# Nanobody substitutions against 5-hydroxyisourate hydrolase

Target, 5-hydroxyisourate hydrolase: MSTLSTHVLDAVSGNPATGMRVEVQSRSQTGADPQTVGSGTTNDDGRVAELVPEGLAPGDYRIVFATGEWFAAQGVTGFYPEVAITFTVDEERHYHVPVLLSPFAFSTYRGS

Starting nanobody, numbered sequentially along the chain: EVQLVESGGGLVQAGGSLRLSCVASGIDGDLDANAWYRQPPGNERDWVATIWLDLTFYADSVKGRFTVSRDNAKNTLYLQMNSLEPEDTATYYCWDWDRGIWGQGTLVTVSS

All structures and effects on binding described here come from computation, not from experiment.

## 1. L53S

Q: What does L53S, in the binder's CDR2, do to the starting template?

A: It is predicted to impair binding greatly. L53 packs against target Y109, whereas the serine variant has no reliable pose. A small polar side chain probably cannot replace leucine's nonpolar contact with that ring.

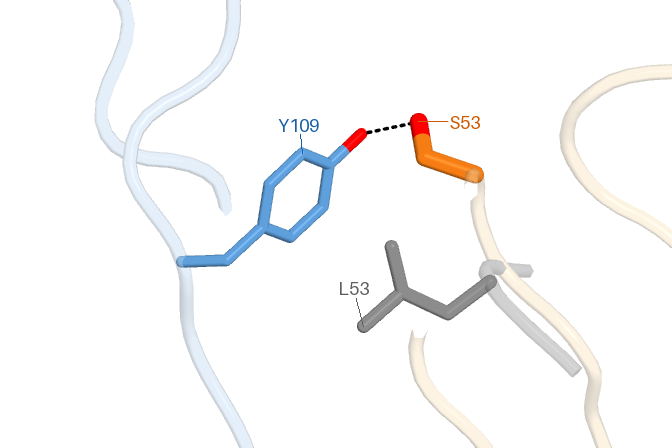
L53S beside target Y109, with the old side chain gray, the new one orange and target residues blue. In every panel, a dashed line is a polar contact in that particular model; the text counts only contacts that most of the models share.

## 2. L53F

Q: How does an aromatic ring fare at the same position, in L53F?

A: Binding is predicted to be impaired. F53 makes no consistent target contact, and despite gains elsewhere, binder W95 loses its packing against target D45 and R47. Leucine's shape seems to matter as well as its hydrophobicity, so the template keeps L53.

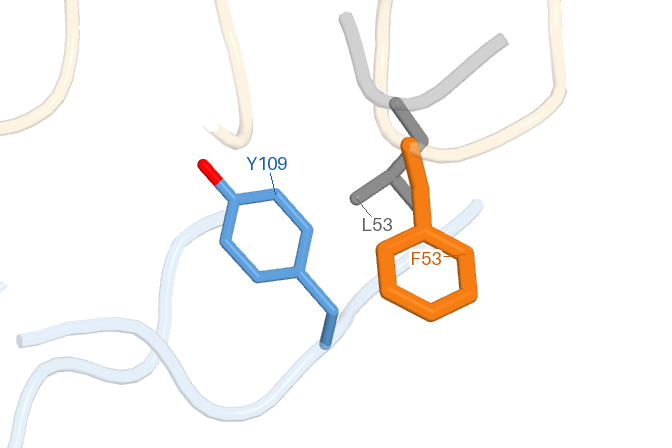
L53F with target Y109.

## 3. D98S

Q: What follows from D98S in the binder's CDR3?

A: The prediction is a severe impairment of binding. D98 packs against target H96 and Y109, hydrogen-bonds to Y109 and the S112 backbone, and uses its own backbone to bond with R47. With serine, no dependable pose emerges; it may lack the reach or charge this site needs.

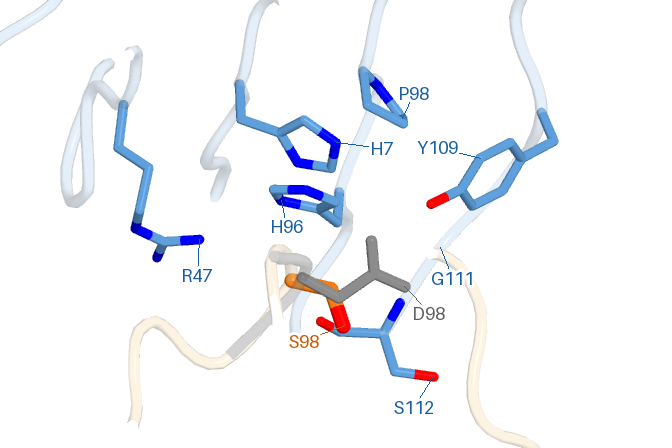
D98S laid onto the earlier design's pose, with target R47, H96, Y109 and S112.

## 4. A33S

Q: What happens when A33S adds a hydroxyl to the binder's CDR1?

A: This substitution is predicted to improve binding. A33 only grazes target H7 and Y109, while S33 hydrogen-bonds to both. A few contacts elsewhere disappear, but a small polar group appears well suited to these neighbors. The variant becomes the template.

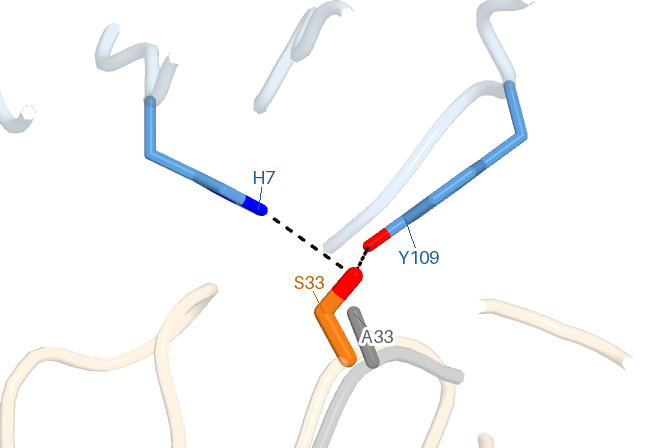
A33S with target H7 and Y109.

## 5. F57I

Q: What is the effect of F57I in the binder's CDR2?

A: F57I is predicted to impair binding. F57 lies against target A11, G14 and L100, but isoleucine reaches only A11, and binder S33 loses a hydrogen bond to target Y109. The smaller, branched side chain probably covers too little of this patch. F57 stays.

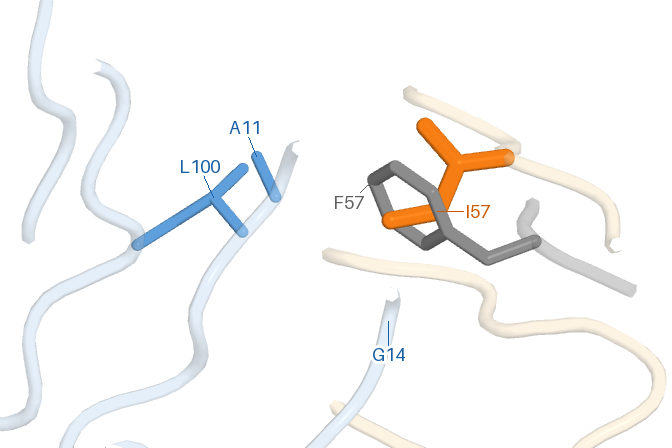
F57I with target A11, G14 and L100.

## 6. W52F

Q: How does the binder respond to W52F, also in CDR2?

A: Impaired binding is predicted. W52 packs against target H7, L9, P98, V99, L100 and Y109 and hydrogen-bonds to S107. Phenylalanine, smaller and without a ring NH, gives up H7, P98 and the S107 bond. This largely nonpolar site seems to favor the full indole, which is retained.

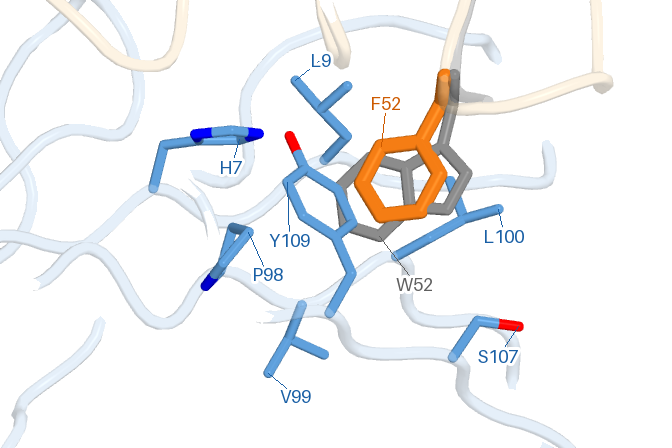
W52F with target H7, L9, P98, V99, L100, S107 and Y109.

## 7. D98I

Q: What does a branched hydrocarbon do in the binder's CDR3, in D98I?

A: It is predicted to impair binding sharply. I98 keeps the backbone bond to target R47 and the packing against H96 and Y109, but cannot hydrogen-bond to Y109. Binder W52 also loses its bond to target S107. Packing alone seems a poor substitute for the carboxylate, and D98 remains.

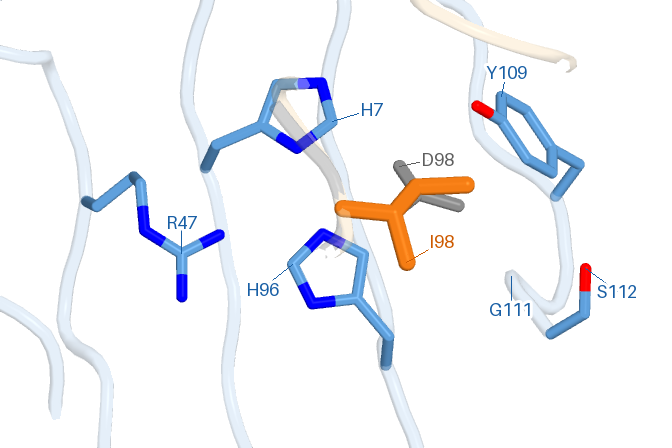
D98I with target R47, H96 and Y109.

## 8. F57W

Q: Where does F57W, a larger ring in CDR2, leave the binder?

A: Binding is predicted to improve. W57 preserves the packing against target A11, G14 and L100, extends it to S13, and hydrogen-bonds to the A11 backbone. The indole's broad face and NH donor plausibly both help. Binder R99 also gains a hydrogen bond to target S112. W57 joins S33 in the template.

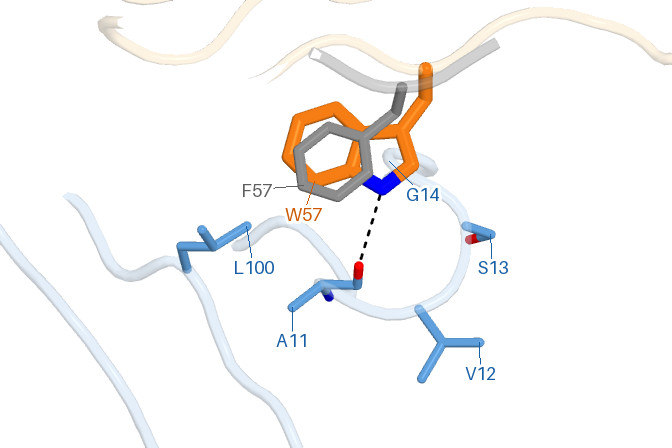
F57W with target A11, S13, G14 and L100.

## 9. W52F

Q: With W57 now in the binder, what does W52F do?

A: Again it is predicted to impair binding. F52 loses the packing against target H7 and P98, and binder R99 loses its bond to target S112. This template has no W52 bond to target S107 to lose, which suggests that tryptophan's size matters in itself. W52 stays.

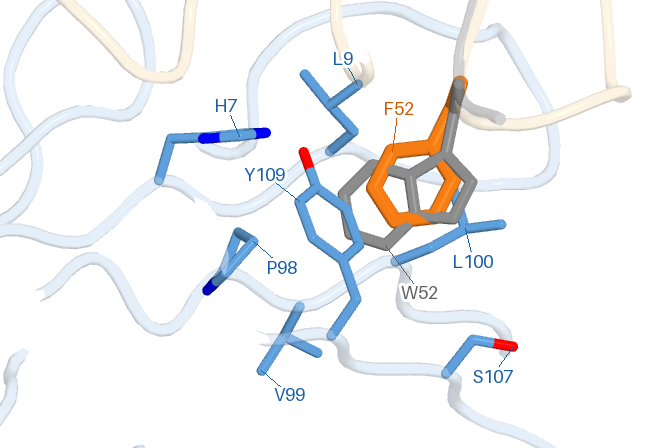
W52F with target H7, L9, P98, V99, L100 and Y109.

## 10. W52N

Q: And what about an amide at that position, W52N?

A: The variant is predicted to impair binding heavily, and it yields no trustworthy pose. Asparagine can donate a hydrogen bond, but it probably cannot cover target L9, P98, V99 and L100 as tryptophan does.

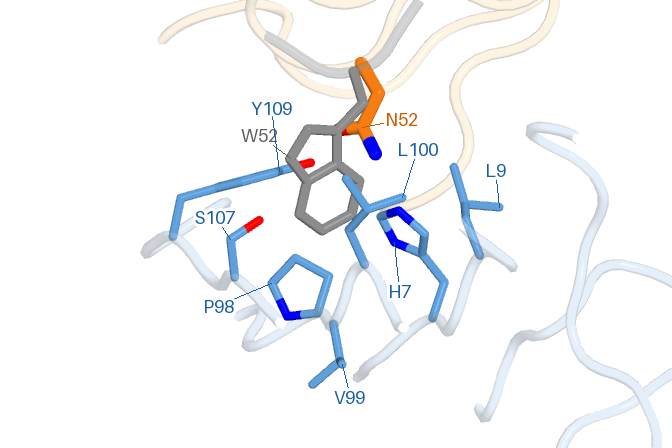
W52N laid onto the earlier design's pose, with target L9, P98, V99 and L100.

## 11. T50E

Q: What comes of T50E in the binder's CDR2?

A: A large impairment of binding is predicted. T50 rests against target G14 and hydrogen-bonds to its backbone, whereas the glutamate variant cannot be placed with confidence. A longer, charged side chain may not fit so close to the target's main chain. T50 is kept.

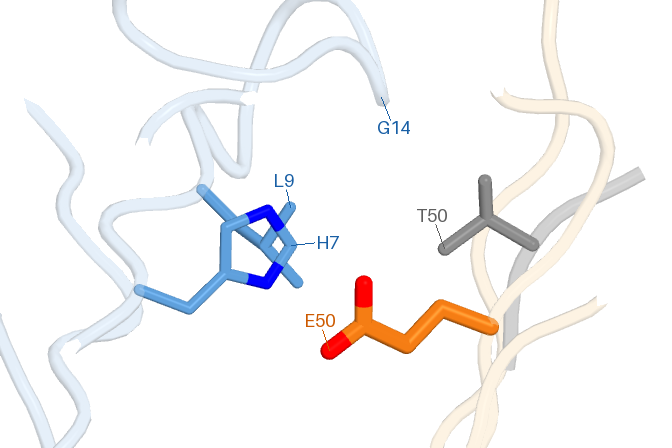
T50E with target H7, L9 and G14.

## 12. W97E

Q: How does W97E, which adds a charge to the binder's CDR3, turn out?

A: It is predicted to impair binding greatly. W97 packs against target H7, L9 and R47 and hydrogen-bonds to the D45 backbone. E97 forms a salt bridge with target R47 and a hydrogen bond to H96, but leaves H7 and L9. The pose shifts, and binder S33 loses its bond to target H7. The new polar contacts apparently cannot compensate for the ring.

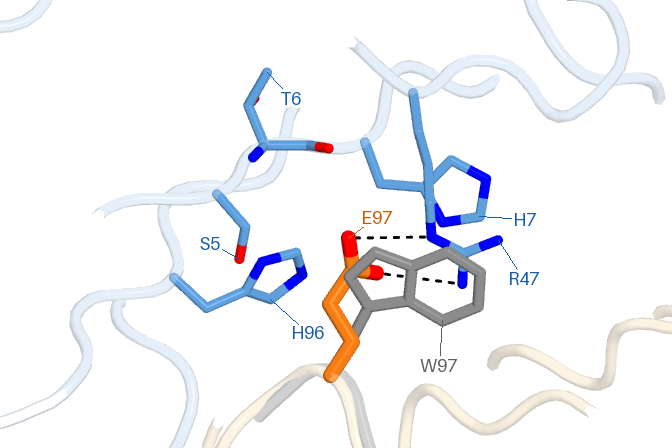
W97E, the old binder laid onto the new pose, with target S5, H7, R47 and H96.

## 13. W97Y

Q: What does W97Y do at the same spot?

A: Here binding is predicted to improve. Y97 keeps the packing against target H7 and L9 and the backbone bond to R47. It picks up P16, while giving up the R47 packing and the D45 bond. Tyrosine may fit this surface better, though the contacts alone do not explain the gain. Y97 enters the template.

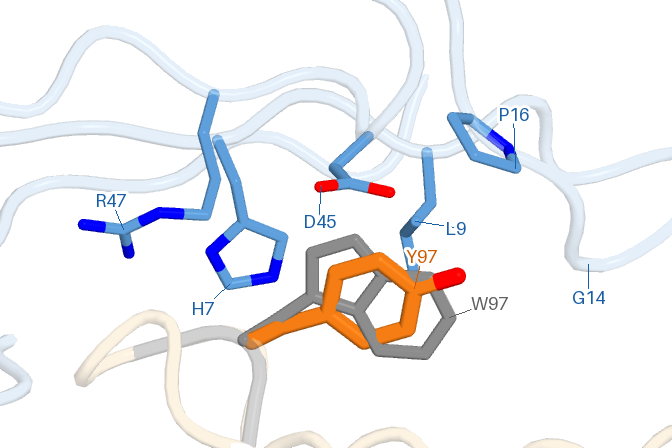
W97Y with target H7, L9, P16, D45 and R47.

## 14. D98L

Q: Next to Y97, how does the binder take D98L?

A: Binding is predicted to be severely impaired, with no reliable pose. Leucine is close to aspartate in shape but cannot make its hydrogen bond to target Y109. Together with the serine and isoleucine variants, this points to a need for the carboxylate, so D98 stays.

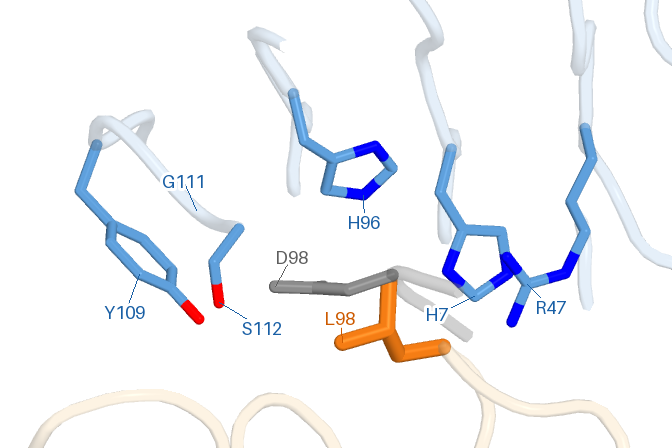
D98L with target R47, H96 and Y109.

## 15. D32L

Q: What does the same exchange do in the binder's CDR1, as D32L?

A: It is predicted to leave binding essentially unchanged. Both D32 and L32 pack against target Y109. Unlike D98, this aspartate makes no hydrogen bond to the target, so its charge seems dispensable. The template keeps D32.

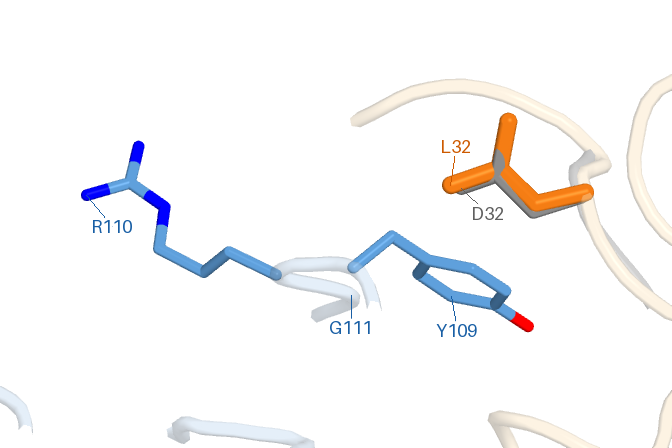
D32L with target Y109, R110 and G111.

## 16. S33K

Q: What results from S33K, one position further along the binder?

A: S33K is predicted to impair binding drastically. S33 hydrogen-bonds to target H7, while the lysine variant has no credible pose. A site that accommodates alanine or serine probably lacks room for a long, charged chain. S33 is retained.

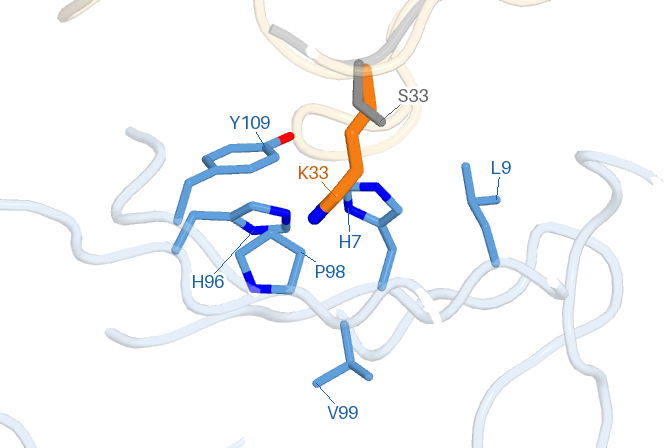
S33K laid onto the earlier design's pose, with target H7, L9, H96 and Y109.

## What the target wants

The best design is variant 13, which carries A33S, F57W and W97Y. It has a confidently modelled interface and is predicted to bind far better than the starting nanobody.

Final sequence: EVQLVESGGGLVQAGGSLRLSCVASGIDGDLDSNAWYRQPPGNERDWVATIWLDLTWYADSVKGRFTVSRDNAKNTLYLQMNSLEPEDTATYYCWDYDRGIWGQGTLVTVSS

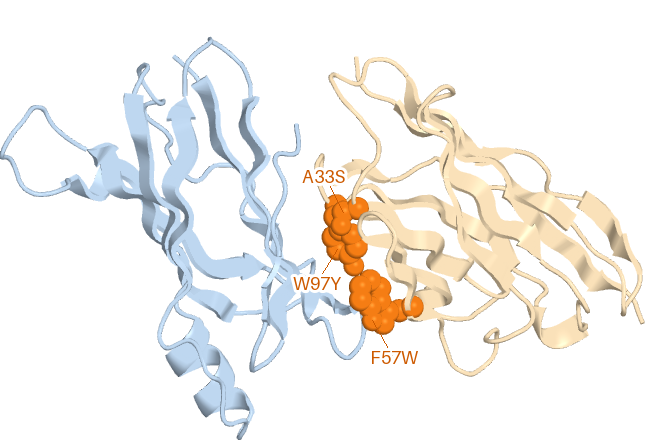
The whole final complex, with the target pale blue, the binder pale orange and the side chains that differ from the start as orange spheres.

The predictions favor aromatic rings over the target's nonpolar surface. Binder position 52 prefers tryptophan, spanning target H7, L9, P98 to L100 and Y109. Position 57 also prefers tryptophan, which covers the target from A11 to G14 and bonds to its backbone. Position 97 does best with tyrosine, against target H7, L9 and P16. Leucine at binder position 53 adds packing on target Y109.

Among these contacts, the predictions favor compact hydrogen-bonding side chains on the binder: S33 for target H7, T50 for the target's G14 backbone, and D98 for target Y109. Binder position 32 tolerates either aspartate or leucine.

The substitutions to avoid, on these predictions, are smaller side chains at binder positions 52 and 57, serine or phenylalanine at 53, loss of the carboxylate at 98, lysine at 33, and glutamate at 50 or 97, even where it offers a salt bridge.